Changing a minibinder against a DUF309 domain-containing protein

The target is a DUF309 domain-containing protein from an Acidobacteriota bacterium: MYDSEGMDESLRAAVVLFNHGRFVEFQDALEGVAGTSRAPSERQFYRNLALLAEALHQLSNHELDKAEEVLGRVLRKLDEFVPRFRGLNVEALRDEVRRTMVEIRDVRTGSKPEFDPKHLPRLRVLPE

The starting binder is: SEERRERSRRFRRKLLRALFSILKEERAEGGSGDASVEAEEELIYVAERLMSDDFLEEMERRR

Computed backbone of the complex, before any changes:
């Protein structure tokens, strides 16, 4: 009855959490979304997004080395889901992750005093 | 199964609590600007969809 014709309402709610910086709550939400998925590729994708949120939570806690390392792994893992997957623009997400990693490195090298939270990557829902 | 439906309901309600906590924080901070209005509207829309699914599922259980 509540089968999605497009992006699931639970996934849409998780996207809202992510885009408001609620990364721990997002991780919890994605565990629920992944637990109801029957497709292995979908479960892998959701685990990759949860890993992304973990890295961003580490970044918010000023754990720059950990965040950068995890983001690098996430970027590689998202490669197989470009350009889009489950209603999300994965190509745009990968671009934003790359920019995030550049800013983290700028902070680590002293070129920038701190990471600007307004530059955190966002999940972009495709129209359809 | 009833177990899967109950887990789904718990999951939806957990999401709703998180969404309402965001809404509460934004209103306490005195949201401003057009971006804040659009973000609040999206949040309310998603929350209403989740509540609607809960209601429809509950009605089906009672028929």
């Amino acid at each position: 009855m509540y089968d999605s014709e497009g992006m699931d309402e639970s996934l849409r709610a998780a996207v809202v959490l992510f885009n408001h910086g609620r990364f721990v709550e997002f991780q919890d939400a994605l565990e629920g979304v992944a637990g109801t998925s029957r497709a292995p590729s979908e479960r892998q994708f959701y685990r990759n997004l949860a890993l992304l949120a973990e890295a961003l939570h580490q970044l918010s806690n000023h754990e720059l080395d950990k965040a950068e390392e995890v983001l690098g792994r996430v970027l590689r893992k998202l490669d197989e889901f470009v350009p889009r997957f489950r209603g999300l623009n994965v190509e745009a997400l990968r671009d934003e992750v790359r920019r995030t990693m550049v800013e983290i490195r700028d902070v680590r090298t002293g070129s920038k005093p701190e990471f600007d939270p307004k530059h955190l990557p966002r999940l972009r829902v495709l129209p359809e | 199964s009833e177990e899967r439906r109950e887990r789904s309901r718990r999951f939806r309600r957990k999401l709703l609590r998180a969404l309402f906590s965001i809404l509460k924080e934004e209103r306490a901070e005195g949201g401003s600007g057009d971006a804040s209005v659009e973000a609040e509207e999206e949040l309310i829309y998603v929350a209403e969809r989740l509540m609607s699914d809960d209601f429809l599922e509950e009605m089906e259980r009672r028929r």

All structures and binding effects here are computed, and only experiments could confirm them.

The first mutant, L19F/E25Y/E42Q, is predicted to hurt binding severely. In the starting binder's first helix, L19 packs against target V16 and E25 forms a salt bridge with target R22. In its second helix, E42 pairs with target R12. The changes remove both negative charges and enlarge a packed side chain, and no reliable complex emerges. Lost charge pairing or crowding could be responsible. The starting design remains the current lead.

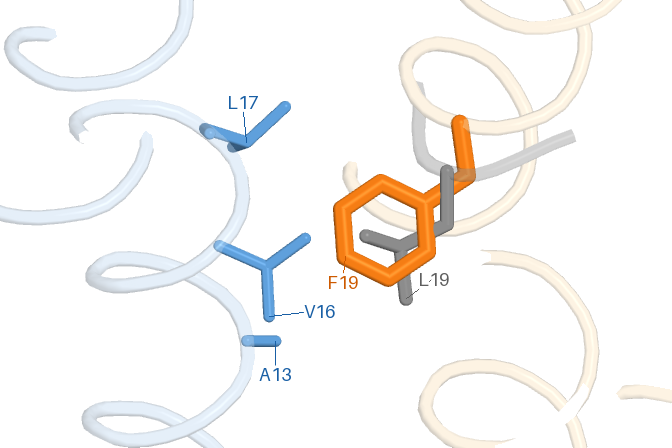
L19F beside target A13, V16 and L17, with the old side chain in gray, the new one in orange and target residues in blue. In every panel, a dashed line is a polar contact in that particular model; the discussion ignores those that don't recur across predictions.

If you make R49K/L56I in the second helix, predicted binding stays about the same. Binder R49 both packs against target E9 and forms a salt bridge with it, whereas lysine, though still positive, keeps only the packing. Neither residue at position 56 makes steady contact. Binder F11 also loses target V33, and binder A18 loses target L17. These losses seem tolerable, but the mutant is not kept.

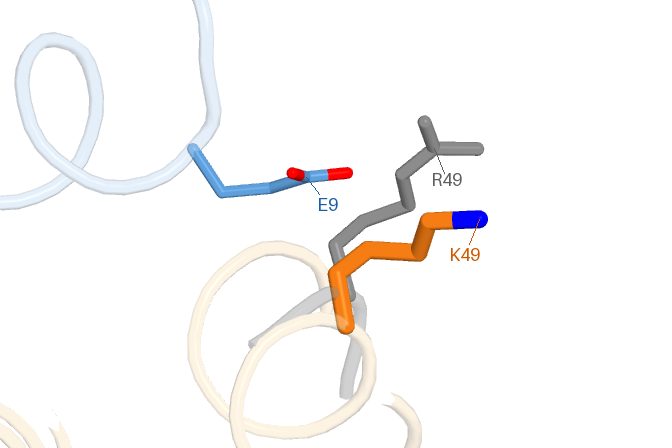
R49K beside target E9.

With F11H/E25D in place, the binder is expected to hold the target much as before. Binder F11, in the first helix, lies against target S10, A29, G32 and V33. The smaller, polar histidine keeps A29 and G32, gives up V33 and hydrogen-bonds to S10, plausibly an even trade. Binder D25 preserves the salt bridge to target R22 despite its shorter reach. The current lead is unchanged.

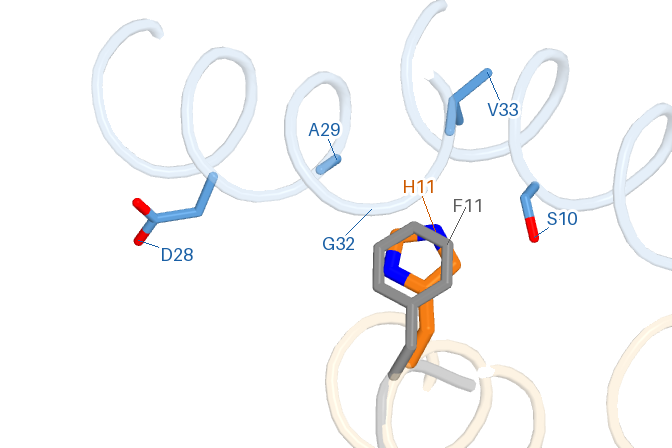
F11H among target S10, D28, A29, G32 and V33.

With E26L/E57K, the predicted affinity rises sharply. Binder E26, in the first helix, hydrogen-bonds to target H20, and leucine packs against that histidine instead. A nonpolar contact may suit the ring better, since it avoids stripping water from a carboxylate. Position 57 has no steady target contact before or after, but its charge reversal could act indirectly, so neither change earns sole credit. Both are carried forward in the new current lead.

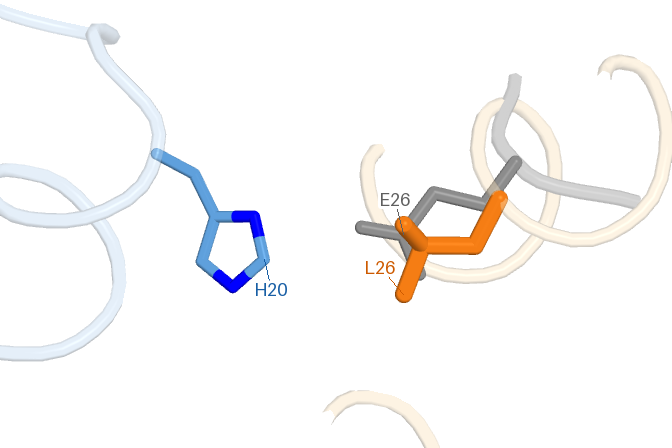
E26L beside target H20.

For the L15F/A18G mutant, computed affinity is far below that of the current lead. In the first helix, binder L15 rests on target S10 and A13, and binder A18 on target L17. The mutant has no dependable bound structure. Phenylalanine may be too bulky for this close approach, while glycine removes a packing methyl group and tends to destabilize helices.

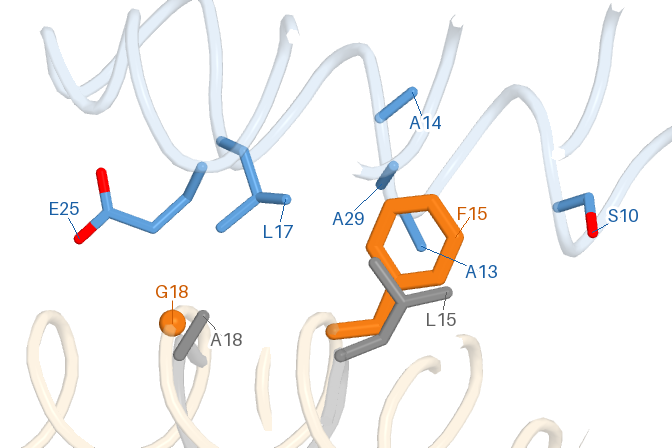
L15F/A18G near target S10, A13, A14, L17, E25 and A29.

Once F11H/V46L is introduced, the design becomes a much weaker binder in the prediction. Binder V46, in the second helix, packs against target R12, A13 and V16, and leucine loses V16. Binder H11 now touches only target A29, without its earlier hydrogen bond. Because F11H was tolerated in another combination, suspicion falls on leucine's different shape, although the background has changed too.

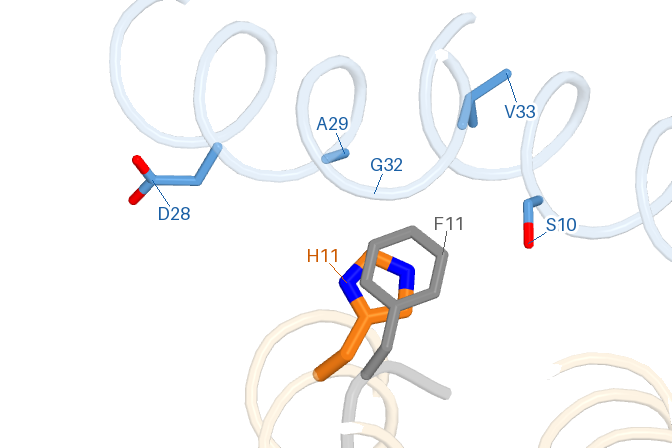
F11H near target S10, D28, A29, G32 and V33.

The next mutant, R12V/A18E/R49I, hurts predicted binding badly. Binder R12, in the first helix, only grazes target S10. The other changes put a charge where binder A18 meets the nonpolar target L17 and remove the salt bridge from binder R49 to target E9. No trustworthy complex is obtained. Since R49K gave up that bridge at little cost, its loss alone seems an incomplete explanation.

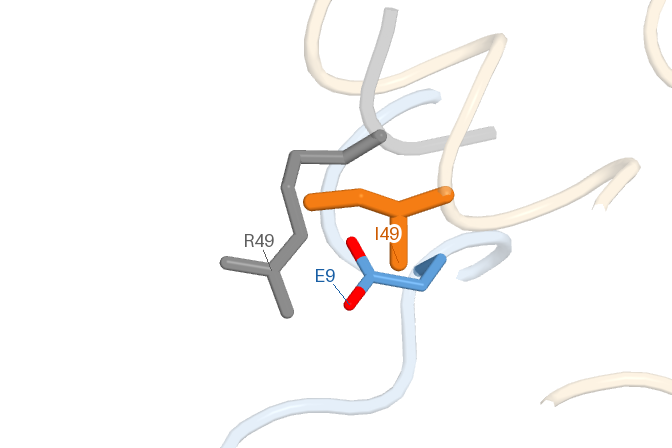
R49I beside target E9, with the mutant superimposed on the earlier design's pose.

If you make R12E/A18L, modelled binding drops steeply. The complex is again too uncertain for contacts to be read. Leucine is chemically suited to target L17 but may need more room than binder A18 occupies, and the charge reversal at binder position 12 may also contribute. Glycine, glutamate and leucine at position 18 all appear in poor mutants, hinting that alanine fits, though none is tested alone.

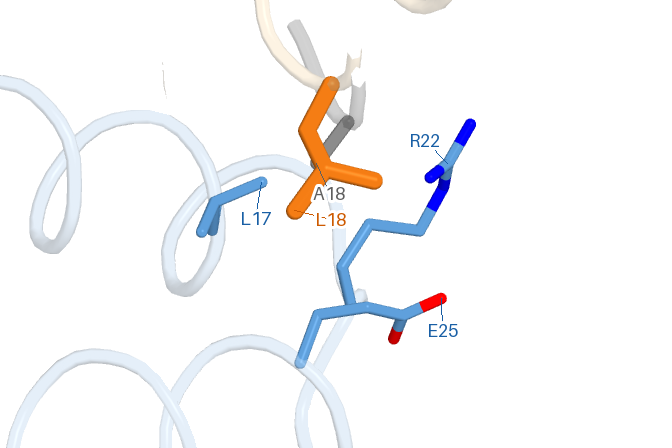
A18L near target L17, R22 and E25.

When I22V/L50P is made, the binder is predicted to hold the target far more loosely. Binder I22 reaches from the first helix to target L17, H20 and R22, and binder L50 packs against target E9. Valine shortens the former, while proline removes a backbone hydrogen-bond donor and probably distorts the second helix. No credible bound arrangement remains to separate these effects.

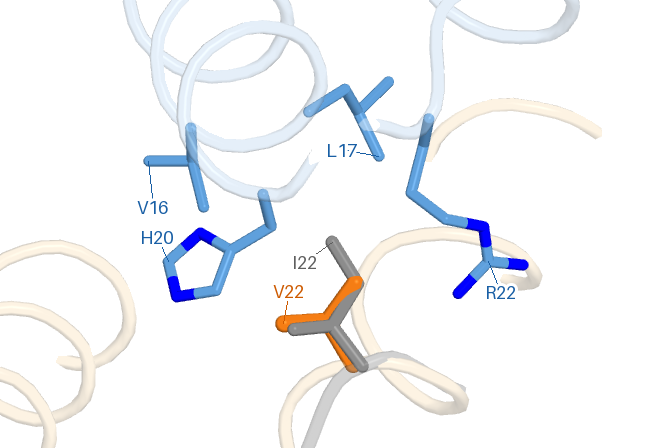
I22V near target V16, L17, H20 and R22.

With L15G/I22M/V46T, the expected affinity falls a long way. Binder G15 loses leucine's packing on target S10 and A13, M22 keeps target H20 and R22 but misses L17, and T46 keeps target A13 and V16 but misses R12. The binder shifts, breaking its F11 contact with target G32, its L19 contact with target V16 and its S21 hydrogen bond to target R22. Binder R4 gains target G35 and T36 but approaches the like-charged target R38. Thinner central packing probably lets the helices slip.

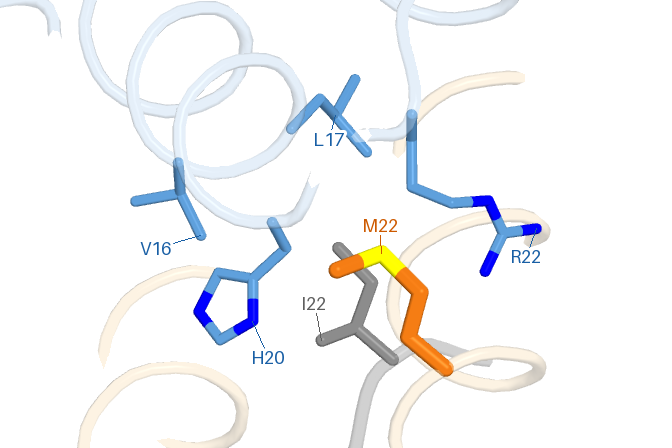
I22M near target V16, L17, H20 and R22.

The R12F/L15M mutant has a greatly decreased predicted affinity relative to the current lead. Binder F12 makes no steady contact where arginine brushed target S10. Binder M15 retains target S10 and A13 and adds A29, while binder A18 gains target E25. The contacts do not explain this decline.

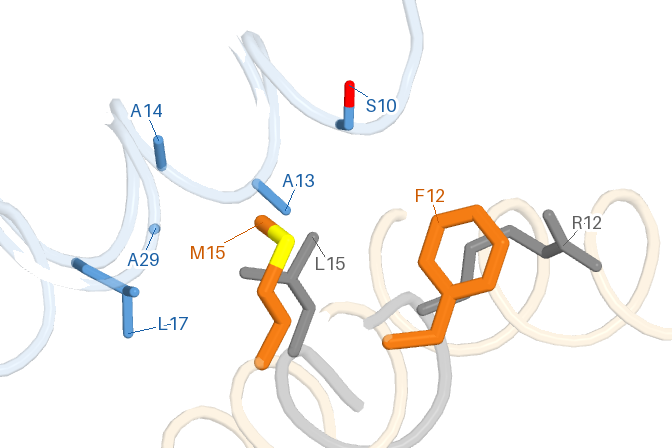
L15M/R12F near target S10, A13, A14, L17 and A29.

Once S21E/V46S is introduced, the model indicates a far weaker binder. Binder S21, in the first helix, hydrogen-bonds to R22 in a target loop, but glutamate makes no steady contact despite its complementary charge. The small, polar S46 only skims target V16, abandoning valine's packing. Binder E42 trades its salt bridge with target R12 for a hydrogen bond to target H20, and binder R49 nears that same arginine. Binder I22 loses target H20, while L19 gains target L17. Lost packing and charge repulsion plausibly outweigh the gains.

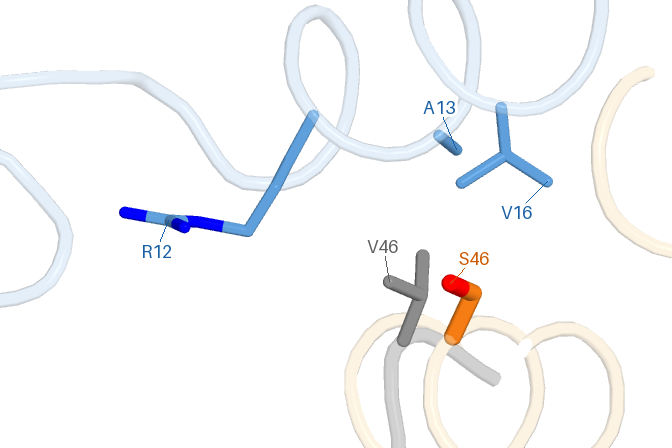
V46S near target R12, A13 and V16.

Evaluation of F11W/K14R/L26G predicts that it hurts binding. Binder W11 keeps target S10, A29 and G32 and hydrogen-bonds to the backbone of target D28, but loses V33. Binder R14, in the first helix, preserves lysine's salt bridge with D28. Binder G26 no longer reaches target H20. Elsewhere, binder L15 leaves target S10, L15 and L19 gain target L17, and A18 gains target E25. Glycine's lost packing and flexibility are plausible causes, though not isolated.

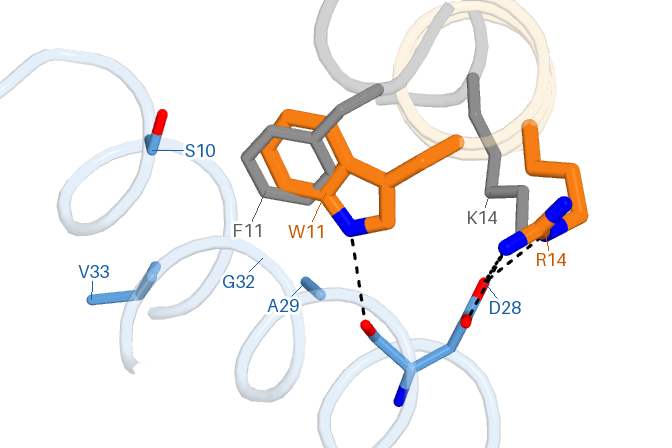
F11W/K14R near target S10, D28, A29, G32 and V33.

If you make R12Y/E42Y/V46L, computed binding goes down. Binder Y12, like arginine, hardly meets target S10. Binder Y42 replaces the salt bridge to target R12 with packing on target V16, which binder I22 now also touches. Binder L46 again misses V16, supporting the inference that valine's shape fits this spot better.

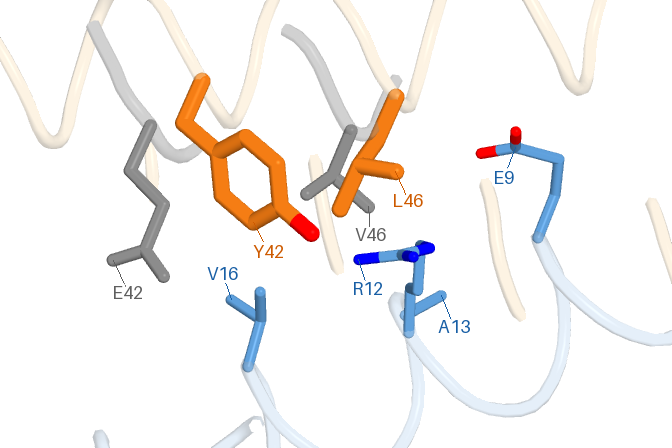
V46L/E42Y near target E9, R12, A13 and V16.

With L15V/R49Y adopted, the binder is expected to grip the target much more loosely. No convincing complex forms. Valine may be too short to replace binder L15 against target S10 and A13, and tyrosine cannot supply the positive charge that binder R49 offers target E9. The current lead still carries only E26L/E57K.

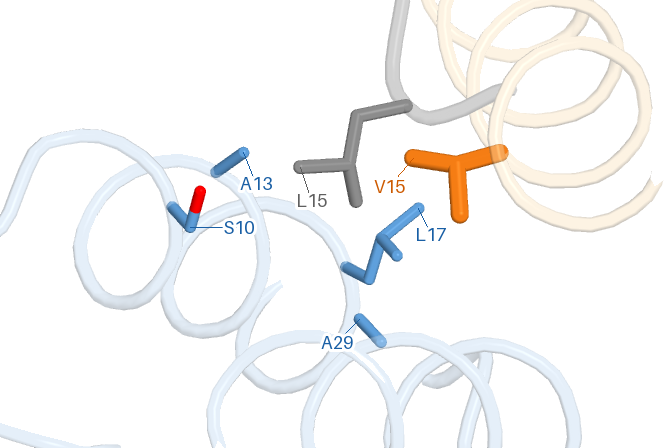
L15V near target S10, A13, L17 and A29.

With F11H/R12Y/K24S, the predicted affinity rises. Binder H11 gives up phenylalanine's contact with target V33 but packs against S10, A29 and G32 and hydrogen-bonds to S10. Binder Y12 makes no steady contact, nor does position 24 in the first helix before or after. The hydrogen bond may help, but it also appeared in the neutral F11H/E25D mutant, so the contacts do not fully explain the gain. All three changes are kept.

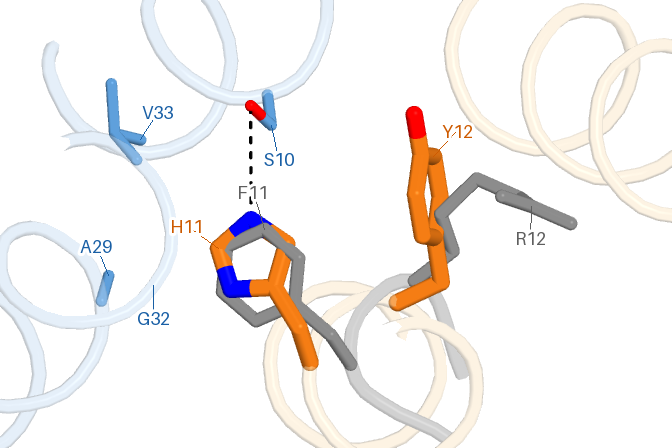
F11H/R12Y near target S10, A29, G32 and V33.

The best design overall carries F11H/R12Y/K24S/E26L/E57K, has a confidently modelled interface and is predicted to bind far better than the starting design: SEERRERSRRHYRKLLRALFSILSELRAEGGSGDASVEAEEELIYVAERLMSDDFLKEMERRR

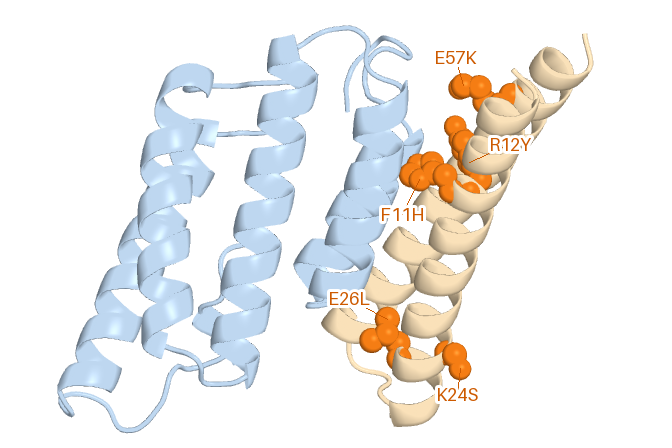
The final complex, with the target in pale blue, the binder in pale orange and side chains that differ from the start as orange spheres.

For this target, the predictions favor a closely fitted nonpolar center: binder L15, A18, L19, I22, L43 and V46 against target A13, V16, L17 and their neighbors, with L50 reaching target E9 and A13. Position 11 accepts a ring against target S10, A29 and G32, either phenylalanine or a histidine that can hydrogen-bond to S10. Leucine at 26 accompanies the largest gain, although its contact with target H20 is not evident in the final model.

Around that center, the predictions favor positive side chains at binder positions 14 and 49 for target D28 and E9, and serine at 21 with an acidic residue at 25 for target R22. They argue against resizing the central side chains, adding polarity at 18 or 46, and placing glycine or proline in the contacting helices. Because the changes always come in combination, each of these preferences remains an inference.